# Reading a nanobody interface on ribosomal protein L29, swap by swap

The surface covered by this nanobody was mostly helical, with an adjoining loop, and it mixed hydrophobic side chains with charged and polar ones. It belonged to the 50S ribosomal protein L29 from Acidobacteriota.

Target sequence: MAFMGGSAYAMANSLTDGYILPSPVNLKRLTTEELRELQFEVEKLLRDLRGIIPDQADSLALQKRNQRLMRLQQALSVIASFASLRARGRA

Starting nanobody: QVQLQESGGGLVQAGGSLRLSCAASGSVSSHPKVTWYRQAPGKQREWVATMFTVGGTMYASSVEGRFTLSRDNAKNTVYLQMNSLKPEDTAVYYCNLKQGDVQYWGQGTQVTVSS

Predicted structure:
Amino acid sequence: MAFMGGSAYAMANSLTDGYILPSPVNLKRLTTEELRELQFEVEKLLRDLRGIIPDQADSLALQKRNQRLMRLQQALSVIASFASLRARGRA
Amino acid sequence: QVQLQESGGGLVQAGGSLRLSCAASGSVSSHPKVTWYRQAPGKQREWVATMFTVGGTMYASSVEGRFTLSRDNAKNTVYLQMNSLKPEDTAVYYCNLKQGDVQYWGQGTQVTVSS
């Protein structure tokens, strides 16, 4: 198991918090199965975050939510791109 | 079908602590999304805190650092530990449990913080 933080869940949380960035360096250590597991956890977190509706006056909570959404959307995009390249034998 | 029961509310002096419980019964998944809301008289219901399906949390700015979510999966219960309570925390606190596209609500528990 090559997940940073020891599990797909822990790695997904680190991506959400910005402790690690999604990159081919971080992803190449994962098997195809592990990459799917990470994608699943990232998708779950993204769905959960979209459902949070802070008070419109709570600008700090809105900012934190939007930053986490942006990080997860970026991570999902990079994971999908890396998985596609691997399936074609180019990663 | 899921039934939720909040408990742990009461009267407490400012600076004090309470722990709210949201106990779920019925066909509960192992890791549902659980959200606490509160509503003071004459005000709209306000989001307080959410525990994600995978255990992450997020808090409203007014309570971050003072309130902490935790979960006991064996009891299907989510807790909201409320420390350093202020009179402005006075409200009826509701839990919401979401699994799939279905949401469930408890009846609420009153928290009153006196100065």

Every structure and effect described here came from computational prediction, and none was measured. Residues are numbered sequentially along each chain, without an antibody numbering scheme.

At the start, the binder's CDR2 made most of the contacts, lying against the target's Y9, L45, D48, L49 and I52 and reaching its A61, K64 and R65. CDR1 met the target's D48, while framework residues touched its I52, P54, D58 and K64. Each mutant was compared with the baseline, the best design up to that point.

## 1. Y59V

The predicted effect of Y59V, in CDR2, was weaker binding. The binder's tyrosine had only grazed the target's A61, yet with valine the complex could not be modelled reliably. So marginal a contact does not explain the loss, though the ring may have supported the nanobody's own structure.

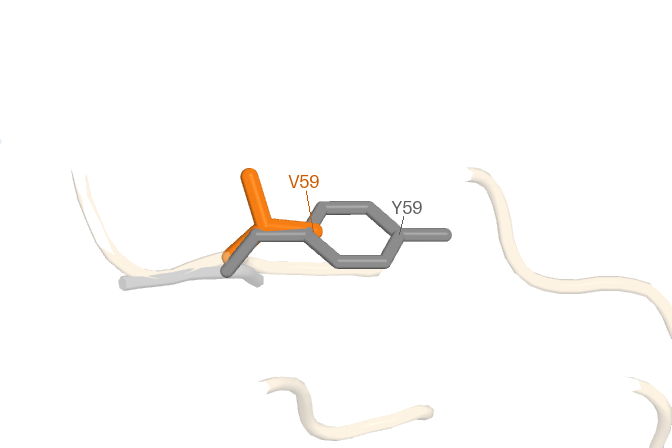
Y59V, with the old side chain in gray and the new in orange; target residues, blue in these close-ups, are too distant to appear here. In every panel, a dashed line is a polar contact in that particular model; only those that persist from model to model count as bonds in the text.

## 2. T50N

The CDR2 swap T50N was annotated as affinity-reducing in the prediction. The binder's threonine had rested against the target's I52, and the mutant had no dependable placement. Asparagine trades a methyl group for a polar amide, probably a poor partner for isoleucine.

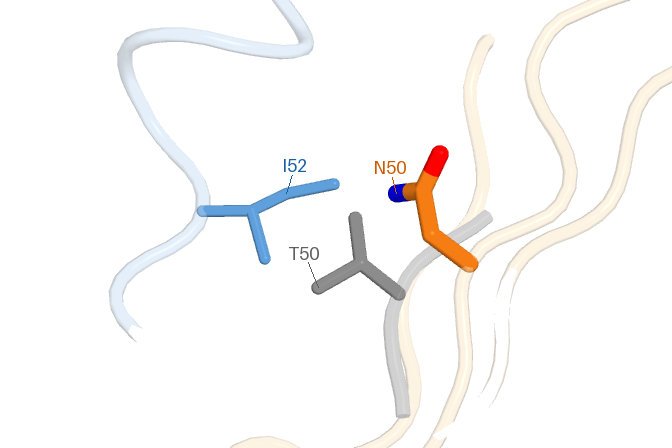
T50N beside the target's I52.

## 3. V54L

Computed against the baseline, V54L in CDR2 came out negative for binding. The binder's valine had touched the target's Y9 and L45 and made a backbone hydrogen bond to Y9. Leucine left the binding mode uncertain, perhaps because its longer, differently branched side chain fitted less well.

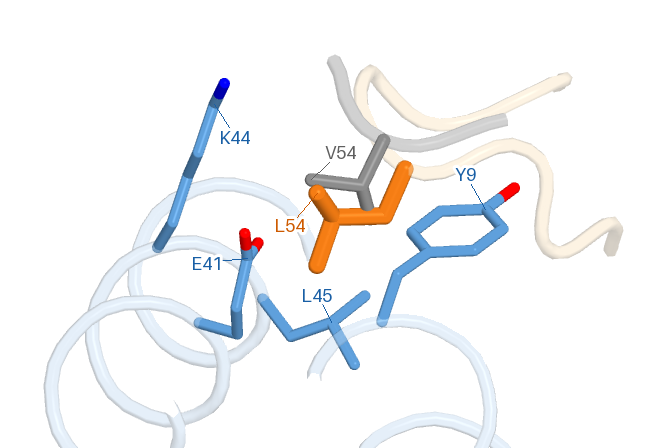
V54L among the target's Y9, E41, K44 and L45.

## 4. T50I

Checked in silico, T50I looked like a downgrade. Isoleucine might seem a natural partner for the target's I52, which the binder's threonine touched, but no convincing complex emerged. With asparagine also disfavored, the position seemed to need threonine's compact shape more than added hydrophobicity.

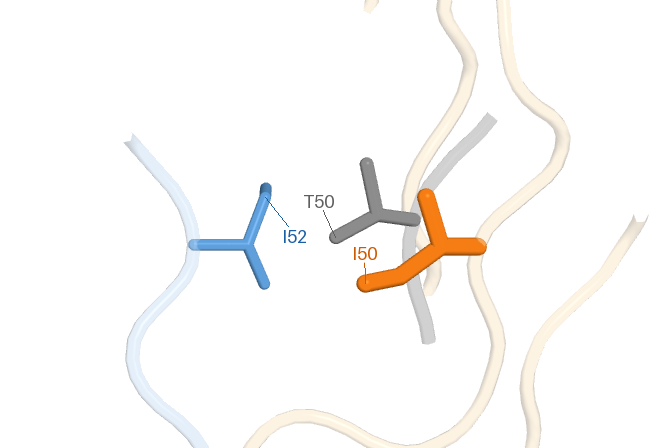
T50I next to the target's I52.

## 5. M58W

When M58W was examined in CDR2, predicted binding was diminished. The binder's methionine had lain against the target's I52, A61, K64 and R65, whereas the tryptophan mutant could not be placed with confidence. A broad, rigid ring may be unable to follow a surface that a flexible chain can. The starting design remained the baseline.

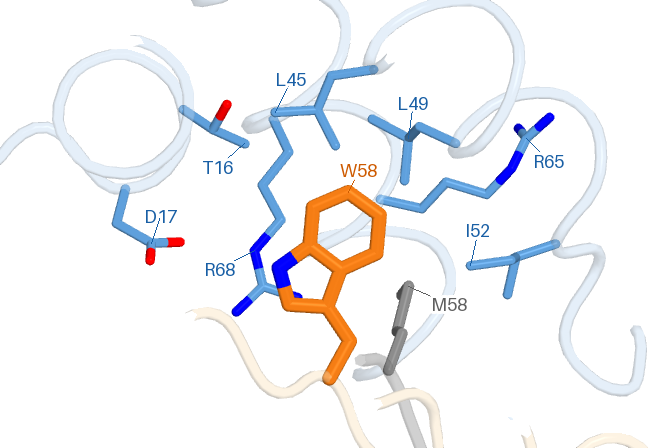
M58W with target residues including L49, I52, R65 and R68.

## 6. K33T

With K33T present in CDR1, the binder's hold was predicted to tighten. Lysine had leaned on the target's D48 and hydrogen-bonded to its backbone; threonine also touched D48 and formed a hydrogen bond with the aspartate. Nearby, the binder's M58 left the target's A61 and K64 for R68.

A short hydroxyl-bearing side chain apparently suited this spot better than a long one, despite giving up a positive charge beside an acid. This mutant became the baseline.

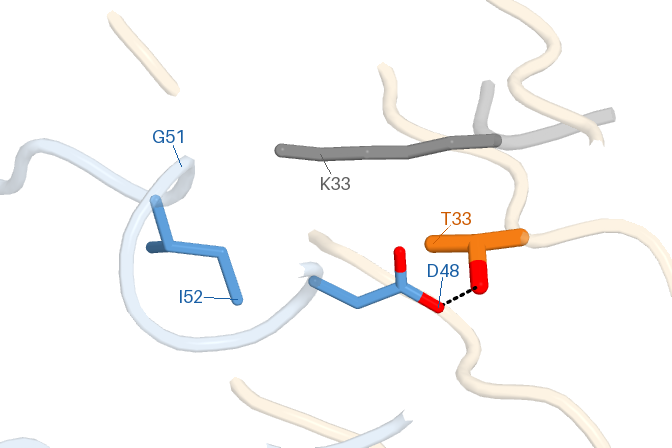
K33T near the target's D48, G51 and I52.

## 7. V54A

V54A was expected to make binding neither stronger nor weaker. In the new baseline, the binder's valine touched only the target's Y9, and alanine kept that contact. Valine's two extra methyl groups seemed to contribute little, and the baseline stood.

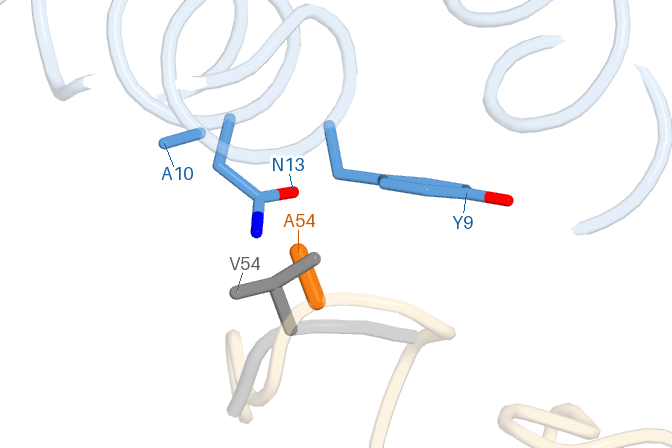
V54A alongside the target's Y9, A10 and N13.

## 8. F52E

The computed annotation for F52E, in CDR2, was strongly affinity-reducing. The binder's phenylalanine had covered the target's L45, L49 and I52, and without it no credible arrangement was found. Glutamate removed the ring and brought a charge to a hydrophobic patch beside the target's acidic D48, both plausible costs.

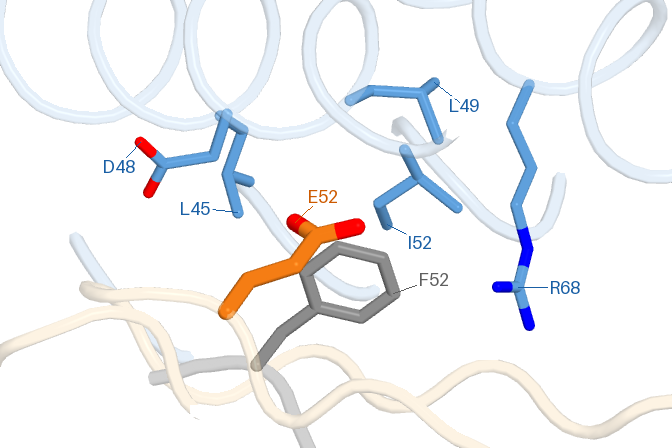
F52E facing the target's L45, D48, L49, I52 and R68.

## 9. M58R

Relative to the baseline, M58R was computed to be strongly negative for binding. The binder's methionine had lain along the target's R65 and R68, while the mutant's position on the target was unresolved. A third arginine there could be repelled. Together with tryptophan, this suggested a need for a slender, uncharged side chain.

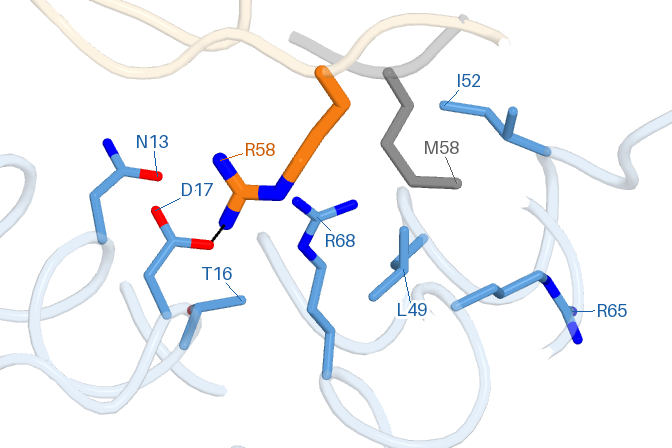
M58R with target residues including D17, I52, R65 and R68.

## 10. T33N

In silico, T33N looked like a step down. Like threonine, asparagine touched and hydrogen-bonded to the target's D48. The binder even gained hydrogen bonds from T53 to the target's D48 and from the G56 backbone to its N13, although the binder's M58 lost the target's R68. These contacts do not clearly explain the decline, and extra hydrogen bonds were no guarantee of improvement.

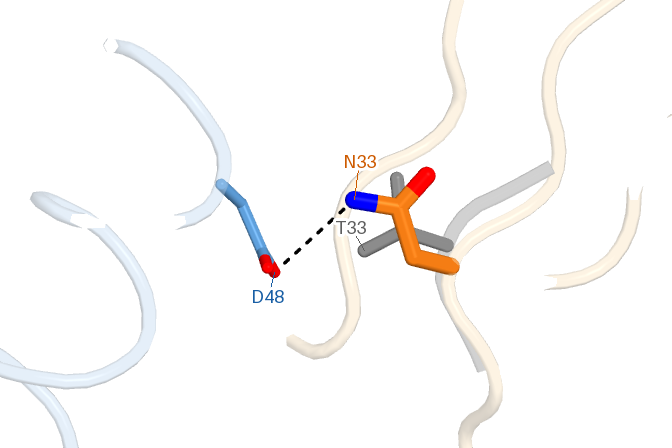
T33N beside the target's D48.

## 11. T57E

Modelled binding was essentially unaffected by T57E in CDR2. Both residues hydrogen-bonded to the target's R68 through the binder's backbone, which may explain why the side chain mattered little. The binder's T53 gained contact with the target's Y9, and its V54 a backbone hydrogen bond to the target's N13, without evident benefit. The swap was not kept.

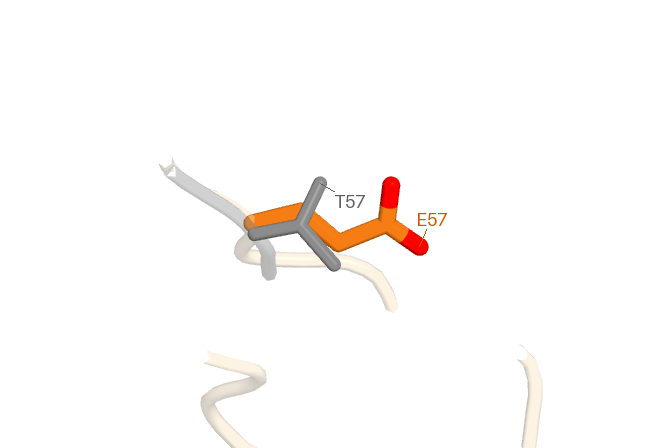
T57E, with no target residue near enough to be drawn.

## 12. V54Q

With V54Q in place, the binder's grip was expected to stay about the same. Glutamine touched the target's Y9 as valine had, and its amide found no new partner. Polarity alone seemed to offer nothing here, so valine stayed.

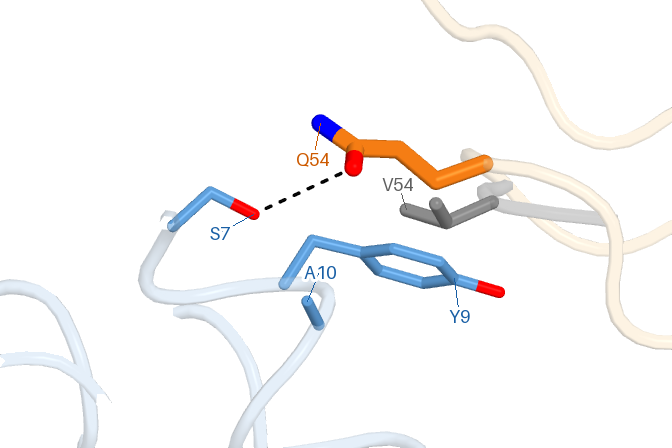
V54Q near the target's S7, Y9 and A10.

## 13. Y59F

The modelled effect of Y59F was little change in binding. Phenylalanine brushed the target's A61 just as tyrosine had. Set beside the valine mutant, this suggested that the ring mattered and the hydroxyl was dispensable. The baseline kept its tyrosine.

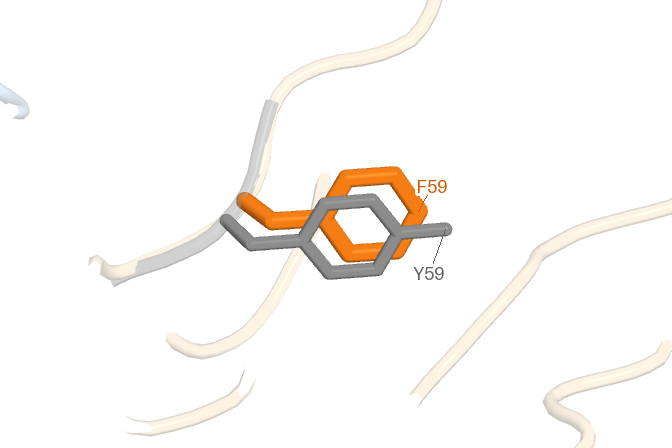
Y59F, with no target residue within drawing range.

## 14. V54T

V54T earned a predicted annotation of strongly affinity-enhancing. Where valine had touched only the target's Y9, threonine touched both Y9 and L45 and hydrogen-bonded to N13 through backbone and side chain. Elsewhere, the binder's H31 gained a hydrogen bond to the target's Y9, its M58 reached the target's L49, and its K98 in CDR3 met the target's D48.

Threonine is nearly valine's shape, with a hydroxyl replacing one methyl. It probably supplied a polar group at the right distance for the target's N13 without adding bulk. This mutant became the baseline, carrying K33T along.

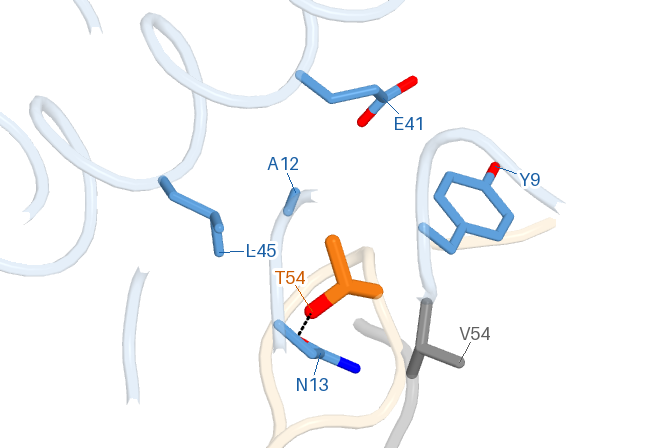
V54T among the target's Y9, A12, N13, E41 and L45.

## 15. T54M

Computed against this baseline, T54M was sharply negative for binding. Methionine kept the target's Y9 but lost L45 and the hydrogen bonds to N13. The binder's H31 also lost its hydrogen bond to the target's Y9, and its M58 came away from the target's L49 and I52. A longer chain lacking the hydroxyl seemed to unsettle the surrounding interface.

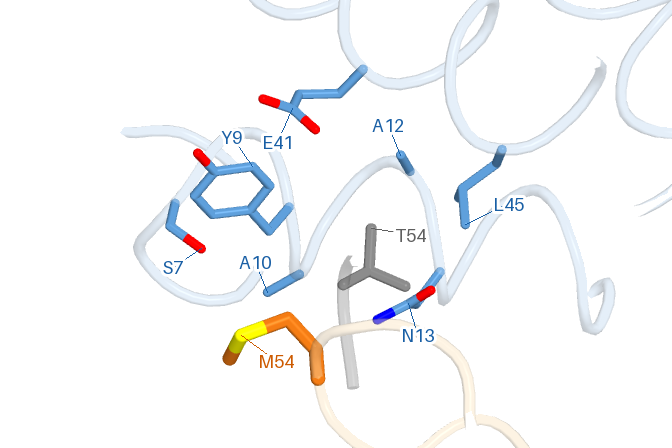
T54M with target residues including Y9, N13 and L45.

## 16. T54H

The in silico check made T54H look like a major downgrade. Of threonine's partners on the target, Y9, N13 and L45, histidine retained only Y9. In CDR1, the binder's H31 separated from the target's Y9 and its T33 stopped packing against the target's D48. Histidine can form hydrogen bonds, but its ring presumably could not reproduce the hydroxyl's geometry.

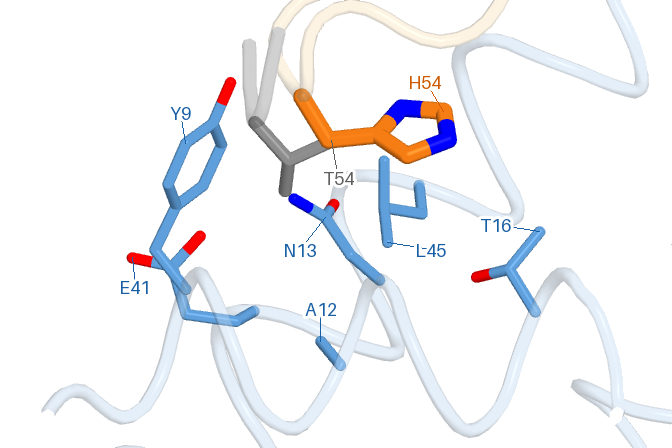
T54H with target residues including Y9, N13, T16 and L45.

## 17. T50W

On examination, T50W greatly diminished predicted binding. The binder's threonine had sat against the target's I52, and tryptophan yielded no trustworthy complex. Crowding was a plausible cause, consistent with every replacement tried here being larger than threonine and faring worse.

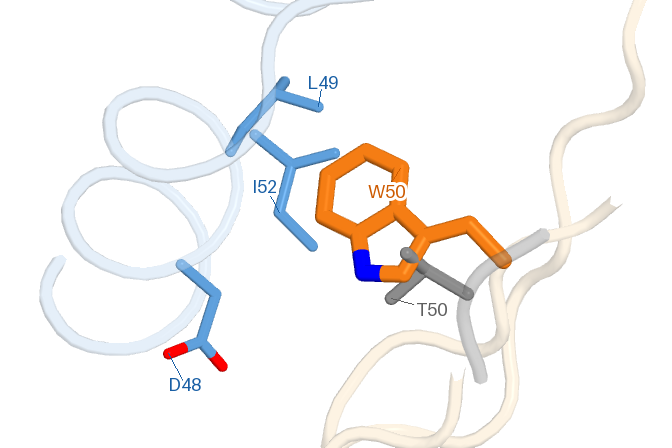
T50W near the target's D48, L49 and I52.

## 18. T54I

Given T54I, the binder's hold was predicted to loosen greatly. Isoleucine kept contact with the target's Y9 and the backbone hydrogen bond to N13, but lost L45 and the side-chain hydrogen bond. The binder's H31 and T33 gained hydrogen bonds to the target's K44, while its K98 left the target's D48. Because isoleucine shares threonine's branching, the result again pointed to the small hydroxyl as the useful feature.

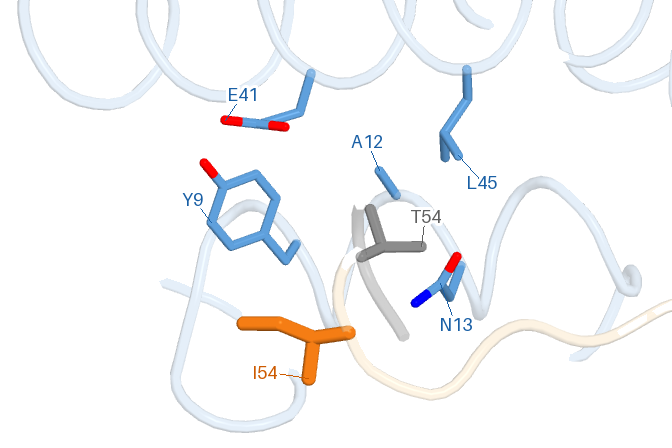
T54I among the target's Y9, A12, N13, E41 and L45.

## 19. G56L

The predicted effect of G56L, in CDR2, was stronger binding. The binder's glycine had scarcely reached the target's N13, whereas leucine lay against N13, T16 and R68. The binder's M58 gave up the target's R68, and the framework's E64 lost its salt bridge to the target's K64. Leucine probably filled unused space against the carbon-rich parts of these polar residues, outweighing the losses. The swap was kept.

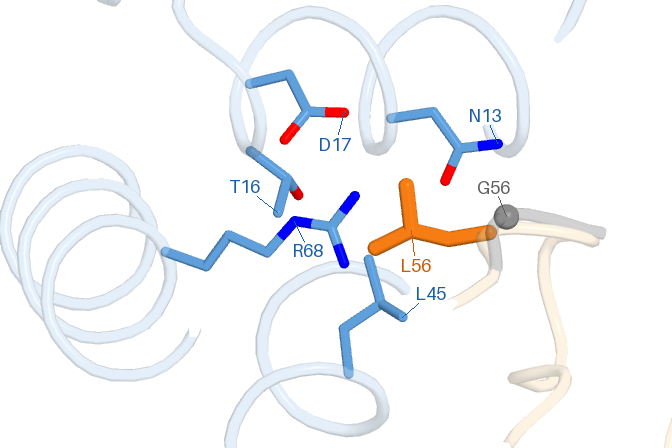
G56L against the target's N13, T16, D17, L45 and R68.

## What this target wants from a binder

The best design combined K33T, V54T and G56L. It was predicted to bind far better than the start, with a confidently modelled interface.

Final nanobody: QVQLQESGGGLVQAGGSLRLSCAASGSVSSHPTVTWYRQAPGKQREWVATMFTTGLTMYASSVEGRFTLSRDNAKNTVYLQMNSLKPEDTAVYYCNLKQGDVQYWGQGTQVTVSS

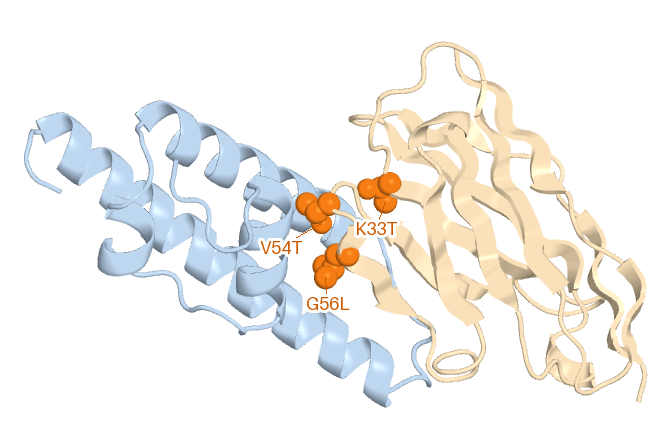
The final complex, with the target pale blue, the binder pale orange and the side chains changed from the start as orange spheres.

The predictions favored a CDR2-led interface over the target's L45, L49 and I52. On the binder, that meant aromatic F52, compact T50 and flexible, uncharged M58, with leucine at 56 extending the cover to the target's N13, T16 and R68. Around this core, they favored short hydroxyl-bearing side chains: binder T33 for the target's D48 and binder T54 for its N13.

The binder's H31, W47, T53, S61 and K98 added contacts, including a salt bridge from K98 to the target's D48, but were never varied. Binder position 57 accepted glutamate, and position 59 accepted either aromatic residue tried.

The predictions argued against enlarging binder position 50, placing an acid at 52, putting a bulky ring or positive charge at 58, losing the ring at 59, and replacing the threonine at 33 or 54 with a longer side chain.